Designing a minibinder against a NUDIX hydrolase

The target is a NUDIX hydrolase from Candidatus Saccharibacteria.

Target sequence: MYDRHEVSVKVALYSSDGKRTLLMRHWGDAGFGLPGGHIDAGEMPDAALERELREELGITIDATPADFYVRDPYDTTAKNHKIILGYTATIDGDVELPAQACDGSEEGPVWLTRAEVEATDKLAPGYRDFLLKRWP

Starting binder sequence: SEALDALEADIHAFLGANFLGVLDDFTDREKKSFREQIKEYKRLRTVSERIDAVRAFFRRLFEARGGEESDMELLAKLERALEELRRKYGN

Predicted starting complex, target first:
């Protein structure tokens, strides 16, 4: 018998000039996460990411699967059954983005520089490591 | 109001320190429920009403997810923090 794992897709989105990454704010400015979300029943990972980016940011991108694997970027004890499938992509830093997620939630995009990603305590270590290792 | 703005800032600080994993883990259904609850939350005019709404939202969320021990420990931590905020901003 095997444990069941919840699987989400997340993407490291870098500006085309390589200076910033696009993150989602949680509960206003309480913290940051990567764009993405849960995979729906019957949905393939690439389709889930496309849907989440459309819903959260109103964008379509050509994302590349990465070898990122984290059971939980916030808790490495392995008690929860969450796996993150990571992707990378670049986008034009001047692309028009909503002030809030397109679904009207308190979440919404914010650009962070590499130095801000390194310094903030509002980002899970697993996400920070993923972003920094793959920074163009 | 100044008290409500200060309360909001303190709630954001608590969530950023303790609840980022929860906030990052919403399903699409939970995100939609959250959006609806935020609209109602912003209409609330008192500290106590807002505190009660935050507590109720996370209690319902964790109970719907099955009331796992780690989630209920987070809920207890939230409830202690919200009681402190009720005393700090009071009514």
């Amino acid at each position: 018998m095997y444990d069941r794992h919840e699987v989400s897709v997340k993407v490291a989105l870098y500006s085309s000039d390589g200076k910033r990454t696009l993150l989602m704010r949680h509960w206003g400015d309480a913290g940051f996460g990567l764009p993405g979300g849960h995979i729906d029943a019957g949905e393939m990972p690439d389709a889930a990411l496309e849907r989440e980016l459309r819903e959260e940011l109103g964008i379509t991108i050509d994302a590349t699967p990465a070898d990122f694997y984290v059971r939980d970027p916030y808790d490495t004890t392995a008690k929860n059954h969450k796996i993150i499938l990571g992707y990378t992509a670049t986008i034009d830093g001047d692309v028009e983005l909503p002030a809030q997620a397109c679904d009207g939630s308190e979440e919404g995009p914010v650009w962070l520089t590499r130095a801000e990603v390194e310094a903030t305590d509002k980002l899970a270590p697993g996400y920070r490591d993923f972003l920094l290792k793959r920074w163009p | 109001s100044e008290a409500l703005d200060a309360l909001e800032a303190d709630i954001h600080a608590f969530l950023g320190a303790n609840f980022l994993g929860v906030l990052d883990d919403f399903t699409d259904r939970e995100k939609k429920s959250f959006r609806e609850q935020i609209k109602e939350y912003k209409r609330l005019r008192t500290v106590s009403e807002r505190i009660d709404a935050v507590r109720a939202f996370f209690r319902r969320l964790f109970e719907a997810r099955g009331g796992e021990e780690s989630d209920m420990e987070l809920l207890a931590k939230l409830e202690r923090a919200l009681e402190e905020l009720r005393r700090k901003y009071g009514n």

All structures and changes in binding described here are predictions, not measurements.

1. The binder mutations D24→W and K31→N send computed binding far down. In the starting design, D24 on helix 1 forms a salt bridge with target K10 and hydrogen bonds with target H26 and Y127, while K31 on helix 2 pairs with target E52 and E56. The variant has no reliable pose, plausibly because it gives up these complementary charges.

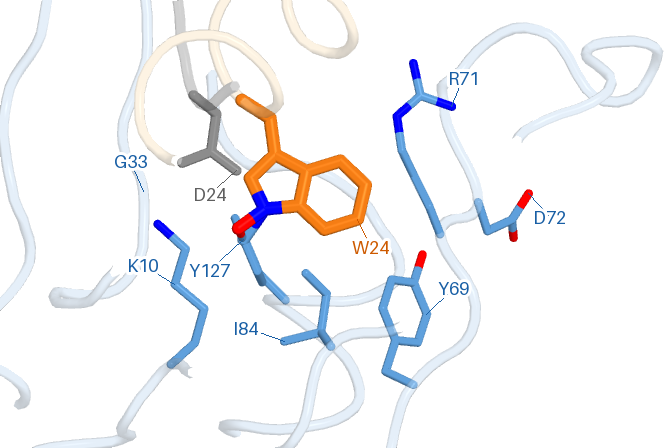
Binder D24→W is shown with the old side chain in gray, the new one in orange, and target residues including K10 and Y127 in blue. Only one of the repeated predictions is pictured each time, with dashes for its possible hydrogen bonds; some don't hold up in repeat predictions, and the text doesn't count them.

2. With G16→K and D24→E, the binder falls far behind in the prediction. Binder G16 only grazes target A30, and the variant cannot be placed with confidence. Glutamate keeps the charge at position 24, so either its extra length or the new lysine may fit poorly.

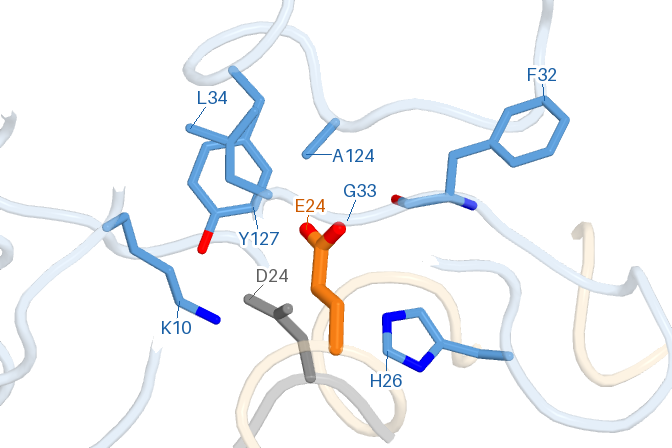
Binder D24→E is shown with target K10, H26 and Y127.

3. The pair D24→L and T27→L underperforms badly in silico. Binder T27 originally rests against target H38, and the new contacts are uncertain. Leucine cannot reproduce the salt bridge or hydrogen bonds of binder D24, a likely but unproven cause.

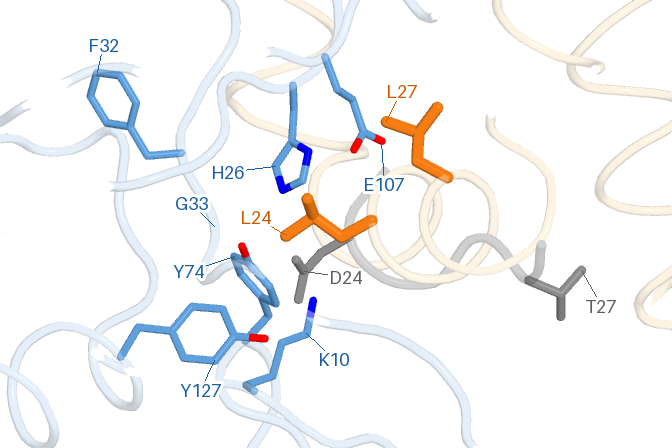
Binder D24→L and T27→L are overlaid on the parent pose, near target K10, H26 and Y127.

4. Predicted affinity falls with L20→V and K42→R. Binder L20 nestles against target G31, Y74 and K122, whereas binder K42 has no lasting partner. No dependable pose emerges, but valine may be too short to fill the leucine's place.

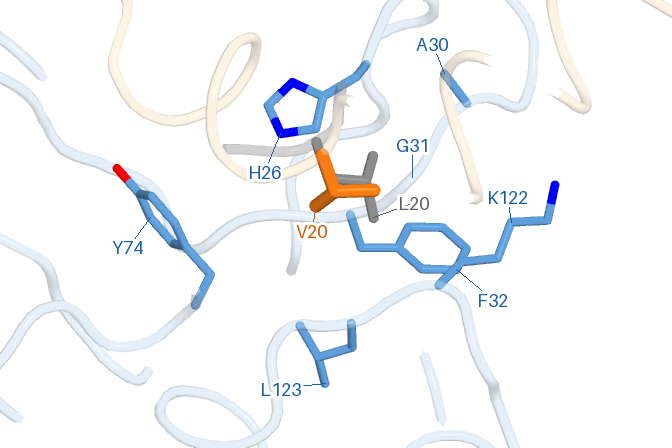
Binder L20→V is shown with target G31, Y74 and K122.

5. Combining I11→L with D28→P is expected to hurt. Binder I11 brushes target W27, and binder D28 pairs with target R51 while lying near the acidic D40 and E52. The variant's placement is unresolved. Proline removes both the attraction and the repulsion, and may also distort helix 1.

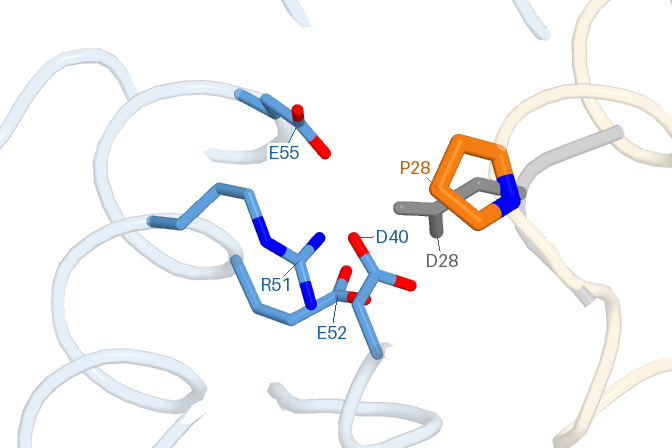
Binder D28→P is shown with target D40, R51 and E52.

6. The variant carrying L15→F and G16→A comes out behind in the prediction. Binder L15 lies against target W27, with binder G16 just reaching target A30. Both replacements are larger and could crowd this loop, though there is no trustworthy pose to confirm it.

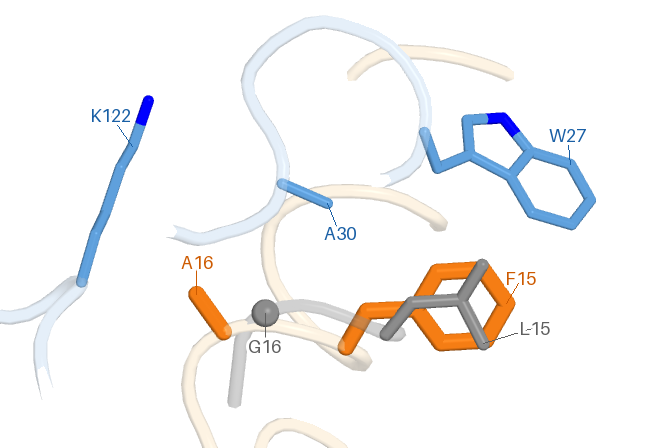
Binder L15→F and G16→A are shown with target W27 and A30.

7. With D24→L and K31→G, computed binding drops steeply. The charges that paired with target K10, E52 and E56 are gone, and no clear pose remains. Every replacement of binder D24 so far accompanies a large loss, suggesting that aspartate matters here, although none is tested alone.

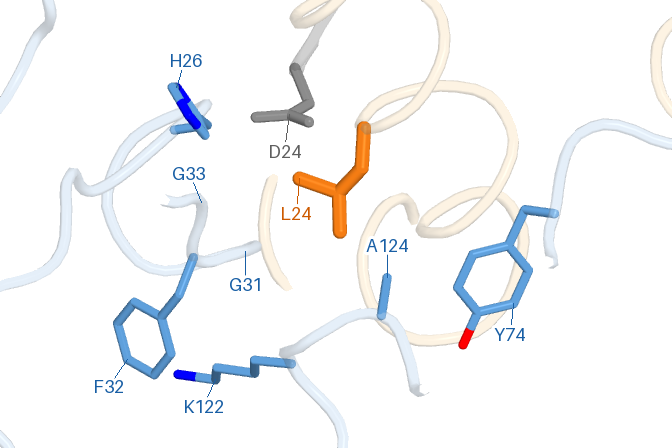
Binder D24→L is shown with target H26, G33 and Y74.

8. The mutations F26→H and F34→G leave predicted affinity about level. Binder F26 loses its faint touch on target H38, and binder F34 its packing against target W27. Meanwhile, binder D28 gains a hydrogen bond to target S8 and a salt bridge to target K10, which may compensate. The starting design remains the parent sequence.

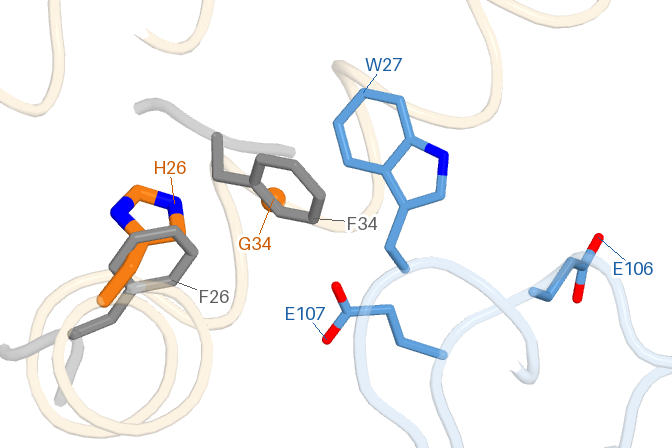
Binder F26→H and F34→G are shown with target W27, E106 and E107.

9. The variant with H12→K and Q37→F outperforms the start in silico and becomes the parent sequence. Binder H12 hydrogen-bonds to target D29 and the W27 backbone; lysine instead forms salt bridges with target D29 and E106 and lies against W27 and A30. Binder position 37, previously without a stable contact, now sets a phenyl ring against target W27. Charge pairing and aromatic packing may both contribute.

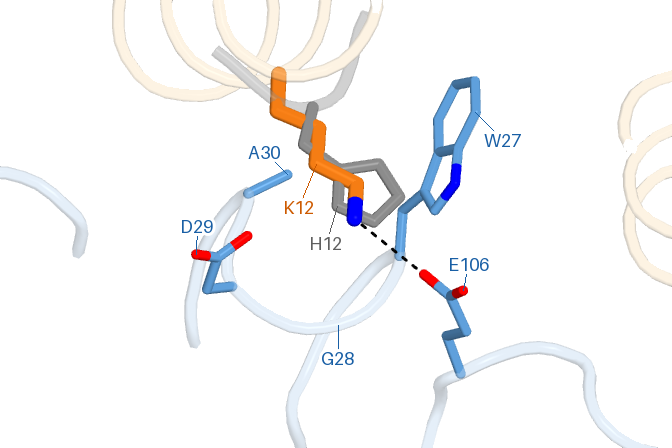
Binder H12→K is shown with target W27, D29 and E106.

10. Introducing E8→R and D25→I lowers predicted affinity sharply. Arginine relieves a like-charge approach to target E106 but makes little contact. Isoleucine still touches target K82, yet lacks the aspartate's salt bridge to it and hydrogen bonds to target S8 and H38. Binder K12 also loses target E106, so the polar losses may outweigh any relief.

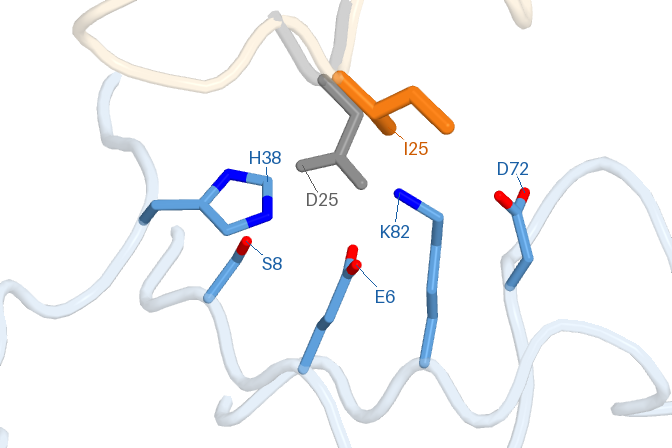
Binder D25→I is shown with target S8, H38 and K82.

11. Together, I38→W and Y41→V are expected to hurt greatly. Tryptophan keeps the isoleucine's contact with target W27 but not S105, and valine loses the tyrosine's contact with target W27. Binder I11 and K12 also shed contacts, suggesting a disturbed fit around this loop.

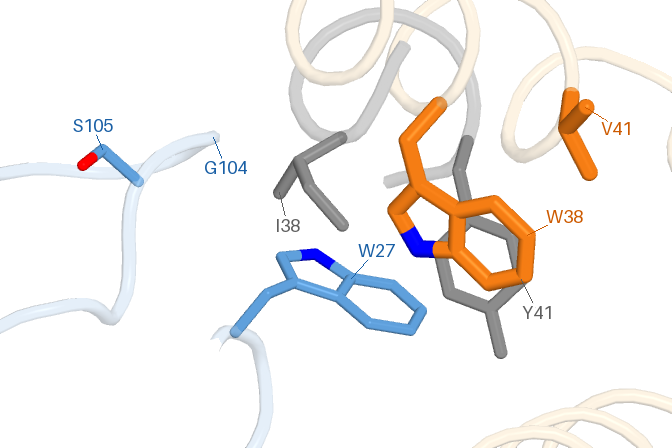
Binder I38→W and Y41→V are shown with target W27, G104 and S105.

12. With T27→L and I38→R, computed binding goes up, and both join the parent sequence. Binder T27 only skims target H38, whereas leucine settles against target H26. Arginine preserves packing on target W27 and adds a salt bridge to target E107, so its long stem and charged tip seem well matched to this spot. The presence of T27→L here also points toward D24→L as the problem in variant 3.

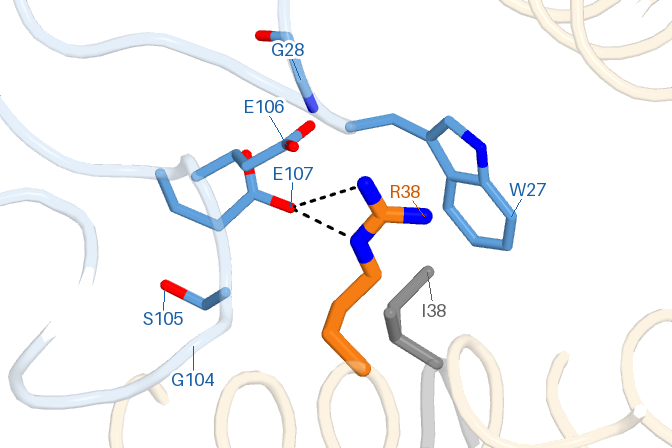
Binder I38→R is shown with target W27, S105 and E107.

13. The pair R38→V and Y41→F underperforms in silico. Both binder positions still touch target W27, but the salt bridge to target E107 disappears, the pose shifts, and binder E8 loses its hydrogen bond to target W27. The missing charge is a plausible cause, though the tyrosine hydroxyl may matter too.

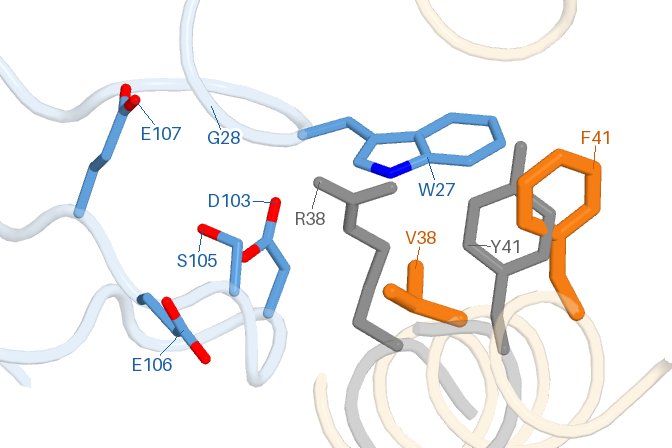
Binder R38→V and Y41→F are shown with target W27 and E107.

14. Predicted affinity rises with K12→R and K39→R, and both are carried forward. In the parent sequence, binder K12 contacts target D29 and A30; arginine keeps these, adding packing on target W27 and a salt bridge to target E106. At binder position 39, simple contact with target D103 becomes a salt bridge. Arginine's broad charged group may reach these carboxylates more readily than lysine's amine.

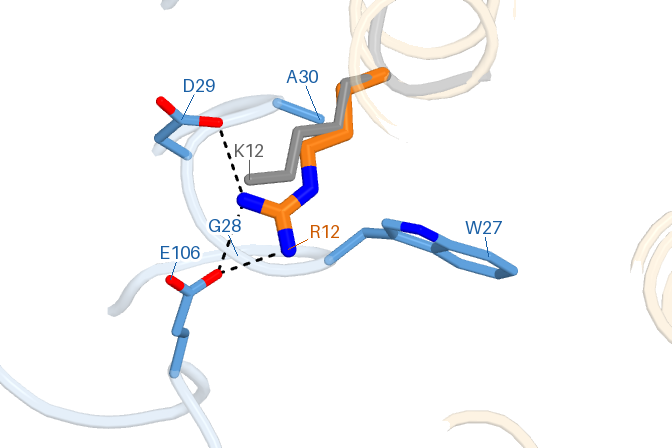
Binder K12→R is shown with target W27, D29 and E106.

15. The mutations I11→E and L15→E put the binder far behind in the prediction. Both original side chains press against target W27, and the variant finds no convincing pose. Glutamates probably spoil this hydrophobic patch while bringing negative charge toward an already acidic loop.

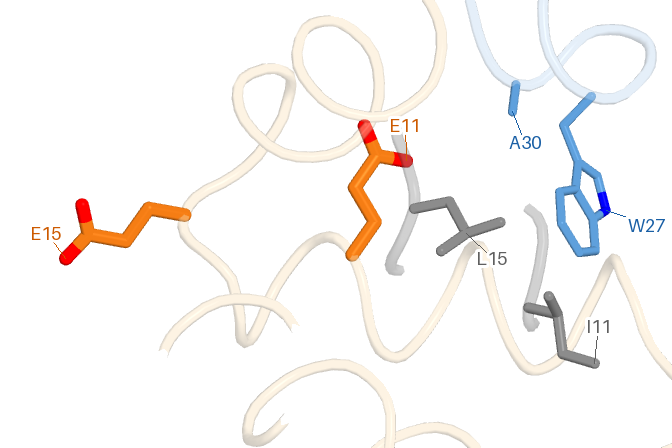
Binder I11→E and L15→E are overlaid on the parent pose, near target W27 and A30.

16. Computed binding goes down heavily with R29→D and R38→V. Binder R29 pairs with target E6 and hydrogen-bonds to target H38, while binder R38 engages target W27 and E107. Neither replacement holds a contact, and the binder shifts. The loss exceeds that of variant 13, hinting that the charge reversal adds harm, although the parent sequences differ.

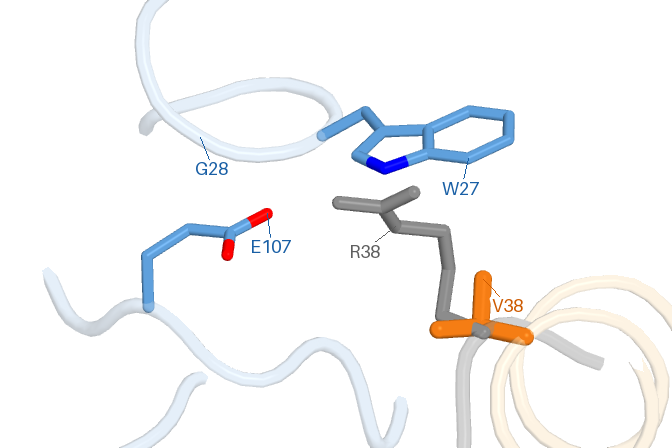
Binder R38→V is shown with target W27, G28 and E107.

17. The variant with E8→R and K42→S underperforms by a wide margin in silico. Binder position 8 trades a hydrogen bond to target W27 for a salt bridge to target E106, while serine gives up the lysine's salt bridge to target E107. Binder L23 and V54 also lose contact with target W27. The new charge pair apparently cannot repay these losses.

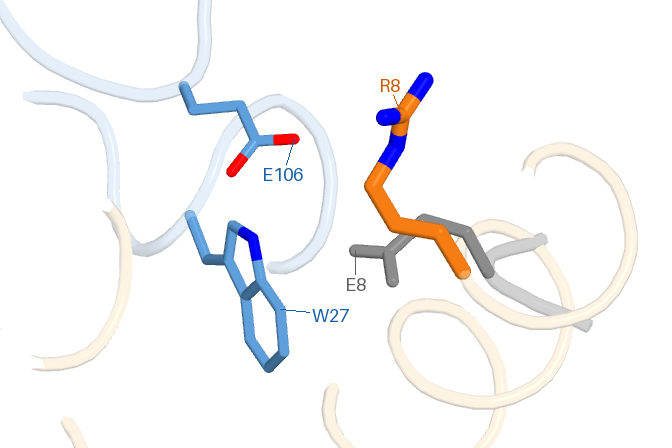
Binder E8→R is shown with target W27 and E106.

The best design overall is variant 14, with predicted binding far better than the start. It carries H12→R, T27→L, Q37→F, I38→R and K39→R.

Final binder sequence: SEALDALEADIRAFLGANFLGVLDDFLDREKKSFREFRREYKRLRTVSERIDAVRAFFRRLFEARGGEESDMELLAKLERALEELRRKYGN

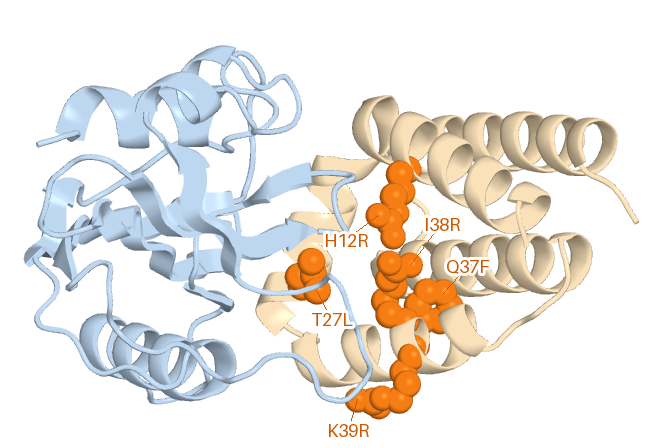
The final complex is shown with the target in pale blue, the binder in pale orange, and side chains that differ from the start as orange spheres.

The predictions favor a hydrophobic cradle around target W27, built from binder I11, L15, L23, F34, F37, Y41, V54, F57 and F58, of which F34 appears dispensable in the starting design. Beside it, they favor long, positive binder side chains facing the target's acidic loops: R12 for D29 and E106, R38 and K42 for E107, and R39 for D103.

Elsewhere, they favor keeping binder D24 against target K10, H26 and Y127, with leucines at binder positions 20 and 27 for packing. Complementary charges complete the modelled interface: binder D25 and D28 meet target lysines, and binder R29 and K31 meet target glutamates.

The changes to avoid, by these predictions, are replacing binder D24, putting acids at 11 and 15, removing those complementary charges, and introducing valine at 20, 38 or 41, tryptophan at 38, proline at 28 or arginine at 8. Because the mutations come in pairs, each single-position preference remains an inference.